# Minibinder variants against a gammaproteobacterial PqqA binding protein

A loop proline, flanked by a phenylalanine and a glutamate, was the most distinctive residue of this site on the PqqA binding protein from Gammaproteobacteria. Facing it was a helical minibinder of 93 residues. All structures and outcomes described here were computed, and none was measured in a laboratory.

Target sequence: MINQSVPPSLNAMFRLQWEQAQDCYVLLFPEGMVKLNGSAGEIMQLVDGINKVSDIINMLNKKFPDAGDLTDDVHEFLIAAYDKKWLYYE

Starting binder sequence: SEPMRRRIIELLRRVLGDPDVFDRAEEIVNGAIDRGGEEDLVALSALYWDVDDRVEAAEAAGDYGQRVRDAKEAMSLLREVLIEKARELEAAQ

Structure prediction before any mutation:
Amino acid sequence: MINQSVPPSLNAMFRLQWEQAQDCYVLLFPEGMVKLNGSAGEIMQLVDGINKVSDIINMLNKKFPDAGDLTDDVHEFLIAAYDKKWLYYE
Amino acid sequence: SEPMRRRIIELLRRVLGDPDVFDRAEEIVNGAIDRGGEEDLVALSALYWDVDDRVEAAEAAGDYGQRVRDAKEAMSLLREVLIEKARELEAAQ
């Protein structure tokens, strides 16, 4: 699922944390953690219940102007993240 | 288990201070233990992180006293409940 109108929020069971030793973001939960690749980390740090999906895409396109239009990549990731319950809309 | 529930609630009473905050935490713990649904476990996980935030703030201020030790014990017991209830929820699906 993806919702263009409602800003996504991190599921309250998770905490996003930068791991200096591993040079990556991790998604922490009380029972463990998930290591995020660079693109996943870039997207998840913009998930704050305020940025709409379009805002996230615009921010990433601006930050990585040489990567081309990131719309499809961000949509694909957010759909997968929603299915994994990492985020919700509302 | 009833002894674990009582211990968690006793520790949270000492740690959380504010009666309204404690009342909600007690409801969250009871809901996770009694119902164990997906939303109940999300709420319990959020409570775990709220207690962790308090530990981090206290340790940053140089406080390693009994309230901090009680908070860490509460976190350990909350994690045990989460592990148990998550396994039960998964098995029911």

In the starting model, the target's proline, Pro30, was surrounded by Ser45, Tyr48 and Trp49 from the binder's third helix and Arg79 and Leu82 from its fourth. Trp49 also lay against the target's strand residues Arg15, Leu28 and Phe29 and made a hydrogen bond to the backbone of target Met13. Binder Leu82 and Ile83 rested on target Glu31, while salt bridges joined binder Glu38 to target Lys85 and binder Asp53 to target Arg15.

Each step changed the binder and was judged against the current lead, the best design up to that point. Replacements were carried forward only when the variant came out ahead.

Step 1. Val42Tyr came out behind the starting design in the prediction. Valine, on the third helix, had only grazed the target loop at Asn11, Ala12 and Met13, and with tyrosine the binder could not be placed reliably. A large, rigid ring may have been too much for the space beside that loop.

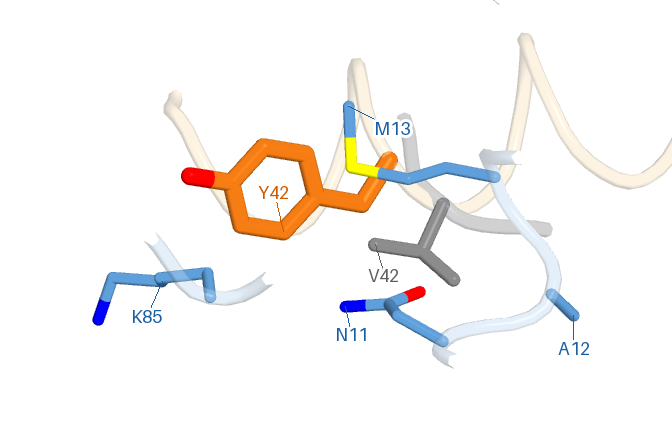
Val42Tyr, with the old side chain in gray, the new one in orange, and target Asn11, Ala12, Met13 and Lys85 in blue. These views use one predicted model apiece and draw its polar contacts as dashes; a bond that most other predictions lack is treated as absent in the text.

Step 2. Leu82Phe was expected to hurt. From the fourth helix, leucine had sat against target Pro30 and Glu31, whereas the phenylalanine variant gave no dependable model of the complex. Both side chains are hydrophobic, which suggested that size and shape mattered here as well.

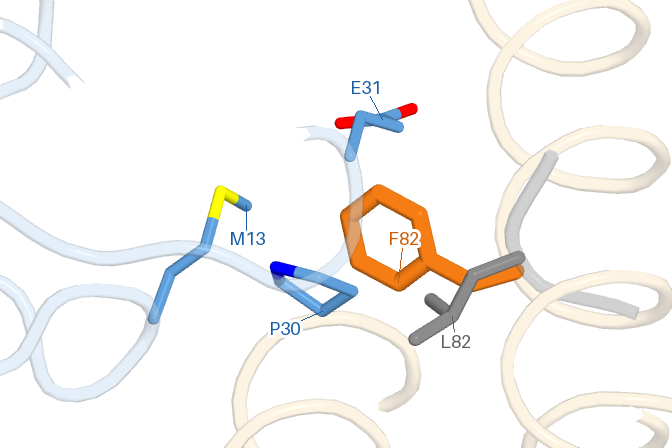
Leu82Phe beside target Met13, Pro30 and Glu31.

Step 3. With Arg79Trp, the design fell behind in the prediction. This fourth-helix arginine had lain against target Pro30, and its replacement left the binding arrangement uncertain. Aromatic rings often stack well on proline, but a stiff indole may not have fitted where the slender, flexible arginine did.

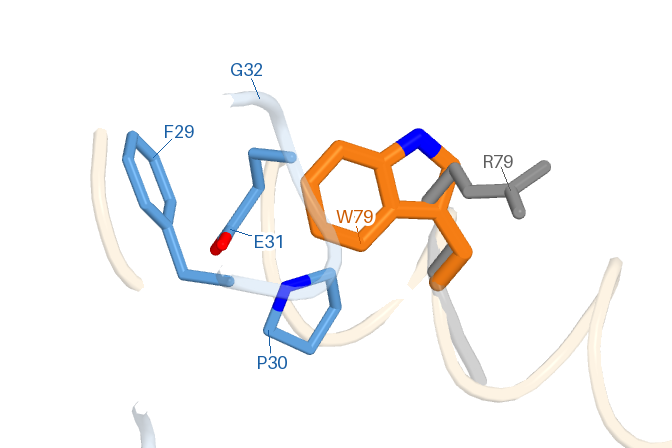
Arg79Trp, overlaid on the earlier design's pose, with target Phe29, Pro30, Glu31 and Gly32.

Step 4. The prediction put Asp34Glu behind the current lead. Asp34, on the second helix, had no lasting contact with the target, yet lengthening it by a methylene group, with no change of charge, left the complex poorly defined. The contacts did not explain this result.

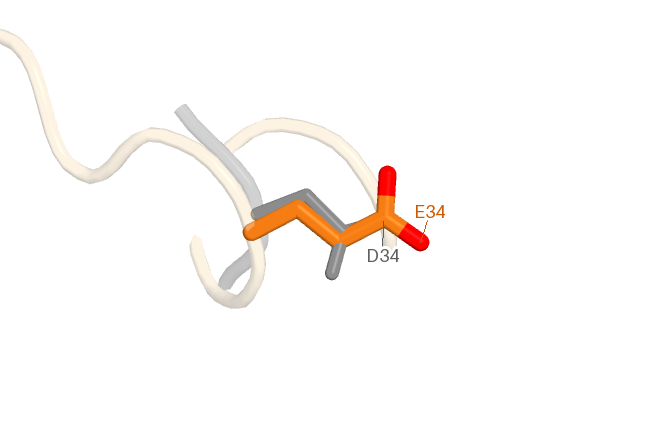
Asp34Glu on the binder, with no target residue near enough to be drawn.

Step 5. Val42Glu came out ahead in the prediction and became the current lead. Where valine had merely brushed the target loop, glutamate settled against target Met13. Nearby, binder Ala46 gained contact with target Ala12, and binder Trp49 now packed against Met13 as well. Glutamate can lay its methylene groups on a nonpolar neighbour while leaving its charge in water, and a closer fit of the third helix along this loop may have accounted for the gain.

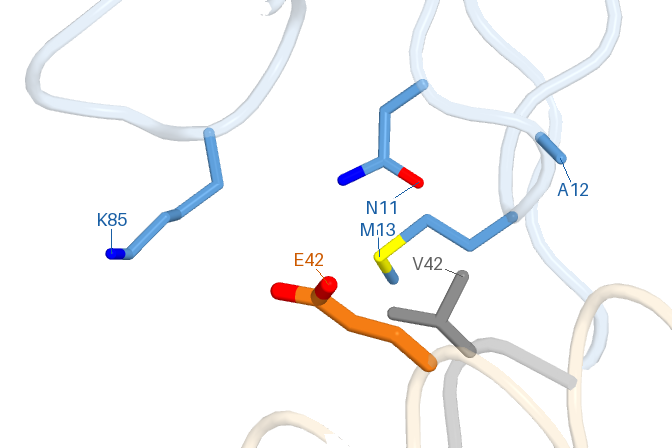
Val42Glu with target Asn11, Ala12, Met13 and Lys85.

Step 6. Trp49Ile was expected to hurt badly. In the current lead, the tryptophan had spread across target Met13, Arg15, Leu28, Phe29 and Pro30 while hydrogen bonding to the Met13 backbone. With isoleucine, no credible docking emerged. Isoleucine has neither the broad face of an indole nor its NH donor, so it probably could supply neither the packing nor the hydrogen bond, though this step did not separate the two.

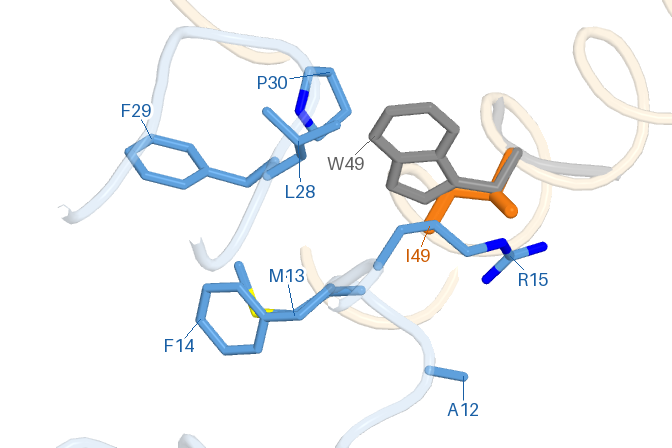
Trp49Ile, superimposed on the earlier design's pose, with target Ala12, Met13, Phe14, Arg15, Leu28, Phe29 and Pro30.

Step 7. Arg79Phe landed far behind in the prediction. In the current lead, the arginine both touched target Pro30 and made a hydrogen bond to its backbone, while the variant's position on the target was unresolved. A phenyl ring has no donor to offer a backbone carbonyl, which may have been part of the cost.

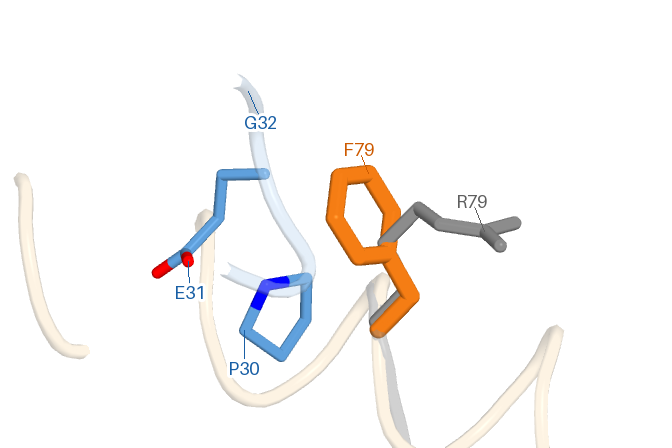
Arg79Phe, laid onto the earlier design's pose, near target Pro30, Glu31 and Gly32.

Step 8. For Glu42Ile, the expected harm was large. Glutamate had leaned on target Met13, and the isoleucine variant could not be docked with confidence. A hydrophobic residue might seem a natural partner for methionine, but like tyrosine, isoleucine may have been too bulky and inflexible for a spot that had accepted the smaller valine and the more pliable glutamate.

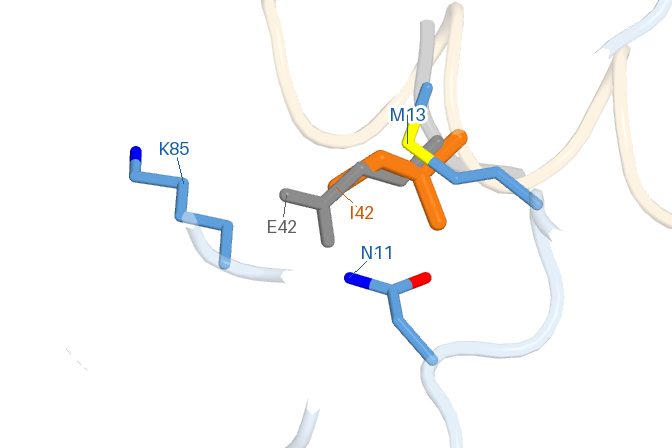
Glu42Ile next to target Asn11, Met13 and Lys85.

Step 9. Ala46Tyr came out far behind in the prediction. The alanine, on the third helix, had been tucked against target Ala12, and tyrosine left no trustworthy arrangement of the two proteins. Contact between alanines implies a close approach of the backbones, so there was probably little room for a ring.

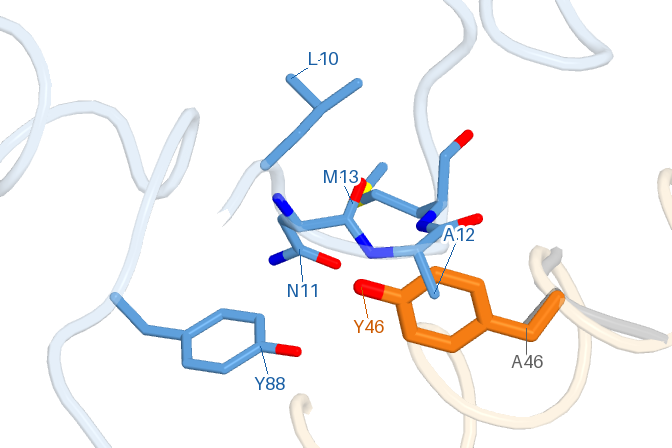
Ala46Tyr, overlaid on the earlier design's pose, with target Leu10, Asn11, Ala12, Met13 and Tyr88.

Step 10. Ser45Ala was expected to hurt. Serine had nestled against target Met13 and Pro30, and without its hydroxyl the placement of the binder became doubtful. Alanine generally suits a helix better, so the loss hinted that the hydroxyl filled useful space, although no hydrogen bond from it to the target had been seen.

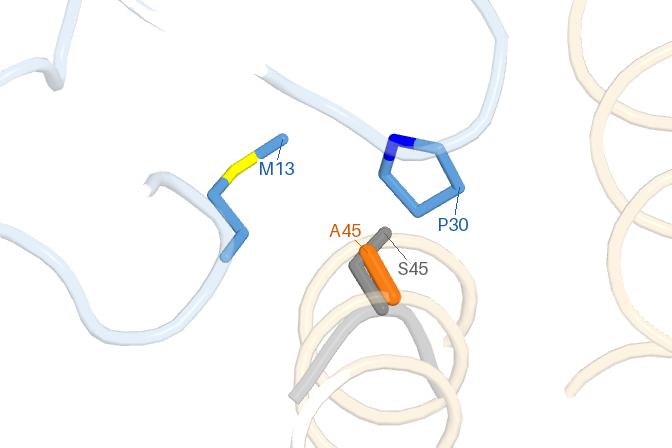
Ser45Ala with target Met13 and Pro30.

Step 11. Ala86Arg came out far ahead in the prediction and joined Glu42 in the current lead. Alanine, on the fourth helix, had scarcely reached target Glu31, whereas arginine formed a salt bridge with it. Binder Leu82 and Ile83 could touch that glutamate but not balance its charge, and a long, positive side chain about a turn farther along likely supplied the missing partner.

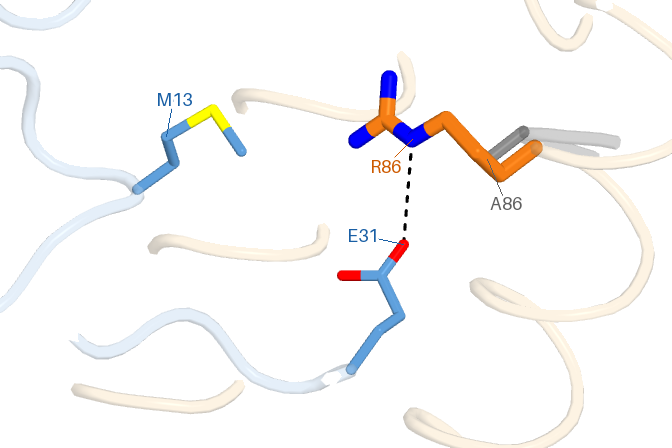
Ala86Arg with target Met13 and Glu31.

Step 12. Glu38Gln drew level with the current lead in the prediction and was not kept. On the third helix, either side chain lay against target Lys85, and in the variant binder Glu42 gained a hydrogen bond to target Asn11. The starting salt bridge to Lys85 was already absent from the current lead, which may explain why removing the charge mattered so little.

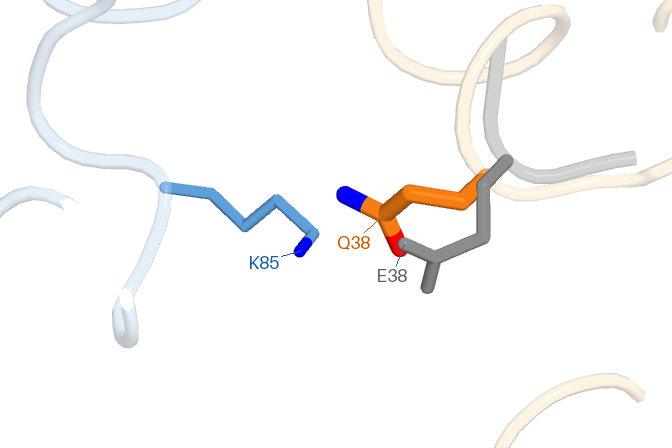
Glu38Gln beside target Lys85.

Step 13. Tyr48Phe was expected neither to help nor to hurt, so tyrosine stayed. Phenylalanine rested on target Pro30 as tyrosine had. The ring, which offers proline a flat nonpolar face, therefore seemed to be the useful part, and the hydroxyl dispensable.

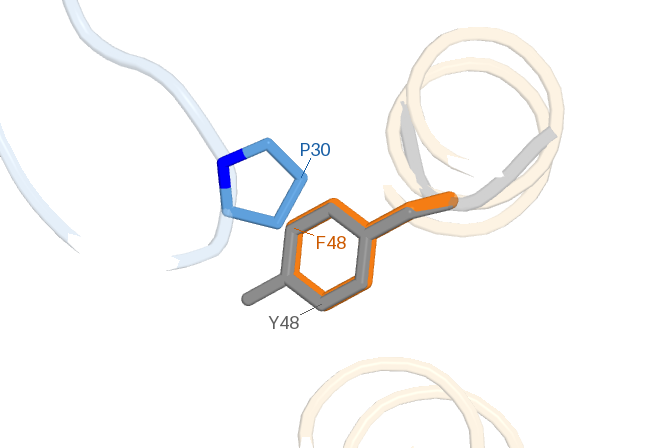
Tyr48Phe beside target Pro30.

Step 14. Together, Glu42Ile/Arg79Trp fell far behind in the prediction. In the current lead, Glu42 only skimmed target Asn11, Met13 and Lys85, while Arg79 held its hydrogen bond to the backbone of target Pro30. The double variant had no reliable binding geometry. Each replacement had hurt on its own in an earlier lead, so both may have contributed, in unknown shares.

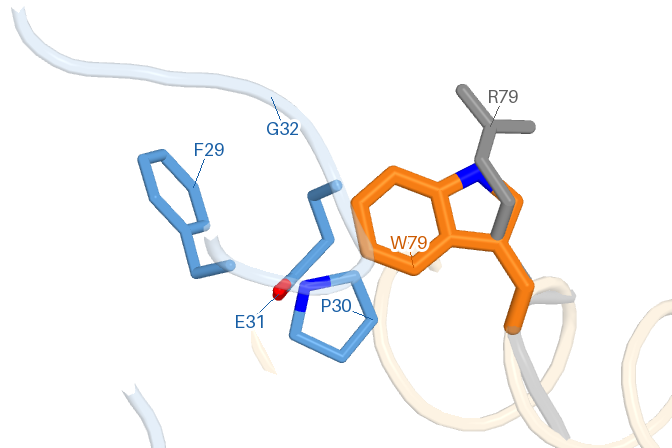
Arg79Trp from the double variant, superimposed on the earlier design's pose, with target Phe29, Pro30, Glu31 and Gly32.

Step 15. Leu82Asn was expected to hurt a great deal. Asparagine kept leucine's contact with target Glu31 but lost the one with Pro30, and the salt bridge from binder Arg86 to Glu31 also disappeared. Renewed contact between binder Glu42 and target Met13 did not make up for this. Leucine probably both covered the proline and helped keep the fourth helix in position for the salt bridge, a role that suited neither polar asparagine nor, earlier, the larger phenylalanine.

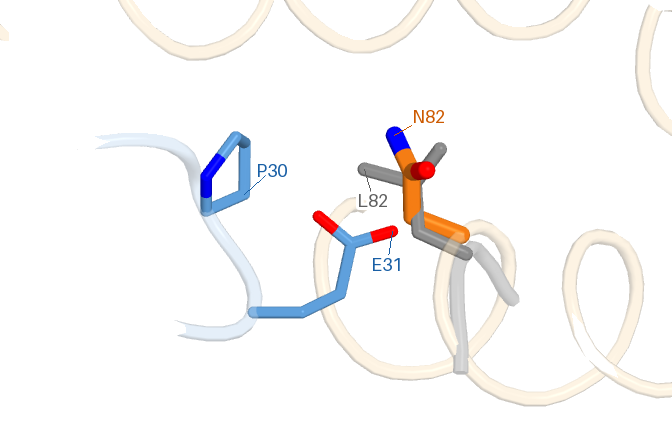
Leu82Asn with target Pro30 and Glu31.

Step 16. The prediction placed Arg79Tyr far behind the current lead. Arginine had been hydrogen bonded to the backbone of target Pro30, and tyrosine yielded no convincing complex. Tryptophan, phenylalanine and tyrosine had now all lost ground here. Since tryptophan and tyrosine can also donate hydrogen bonds, arginine's advantage presumably involved its reach, flexibility or charge.

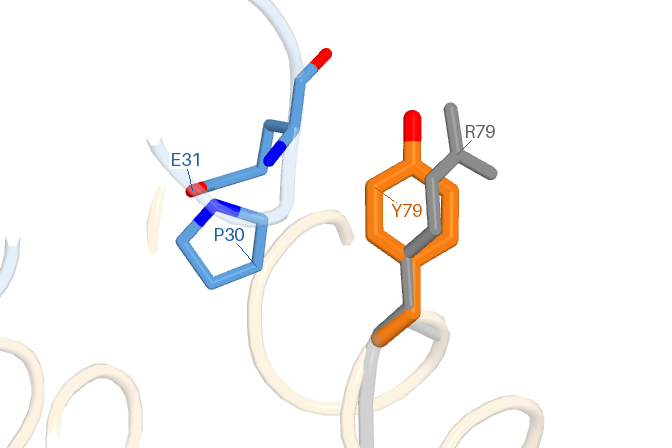
Arg79Tyr, laid onto the earlier design's pose, near target Pro30 and Glu31.

Step 17. Glu42Val/Tyr48Trp came out ahead in the prediction, and both replacements were kept. Valine made only glancing contact with target Asn11, Ala12 and Met13, much as glutamate had with Asn11, Met13 and Lys85, and tryptophan took over tyrosine's place on target Pro30. Binder Ala46 lost its packing against target Ala12, as did binder Trp49 against Pro30. The wider ring at position 48 may have covered the proline better, but neither replacement was tried alone in this lead, so the gain belonged to the pair.

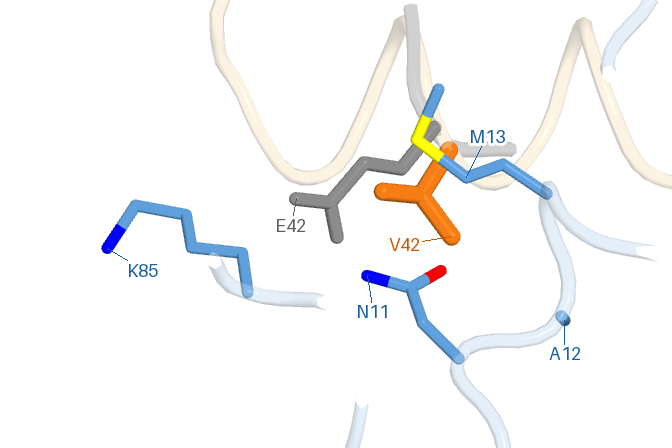
Glu42Val from the double variant, with target Asn11, Ala12, Met13 and Lys85.

The design from step 17 was the best overall and came out far ahead of the start, with a confidently predicted interface. Because position 42 had returned to valine, it differed from the starting binder only by Tyr48Trp/Ala86Arg.

Final binder sequence: SEPMRRRIIELLRRVLGDPDVFDRAEEIVNGAIDRGGEEDLVALSALWWDVDDRVEAAEAAGDYGQRVRDAKEAMSLLREVLIEKRRELEAAQ

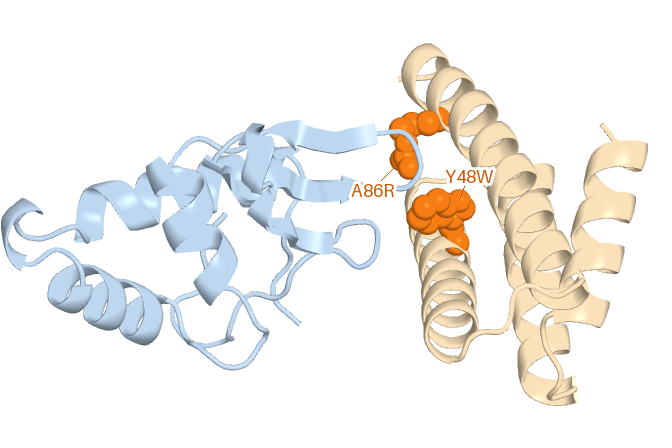
The whole final complex, with the target in pale blue, the binder in pale orange and the side chains that differ from the start as orange spheres.

Against this target, the predictions favored a binder that enclosed target Pro30 and gave target Glu31 a positive partner. On the binder's third helix, that meant tryptophan at 49, spanning target Arg15, Leu28 and Phe29 and hydrogen bonding to the Met13 backbone. It also meant serine at 45 and an aromatic ring at 48, where phenylalanine matched tyrosine and the best design carried tryptophan. On the fourth helix, the predictions favored arginine at 79 for the Pro30 backbone, leucine at 82 against Pro30 and Glu31, and arginine at 86 for the salt bridge to Glu31. Binder Asp53 paired with target Arg15 and binder Ile83 touched Glu31 in both the starting and final models, but neither was varied.

Elsewhere on the binder, position 38 accepted glutamate or glutamine against target Lys85, and leads carried either valine or glutamate at 42. The predictions argued against tyrosine or isoleucine at 42, tyrosine in place of the small alanine at 46, aromatic rings at 79, and phenylalanine or asparagine at 82. They also disfavored trimming Trp49 to isoleucine or Ser45 to alanine and, for no evident reason, lengthening Asp34 to glutamate.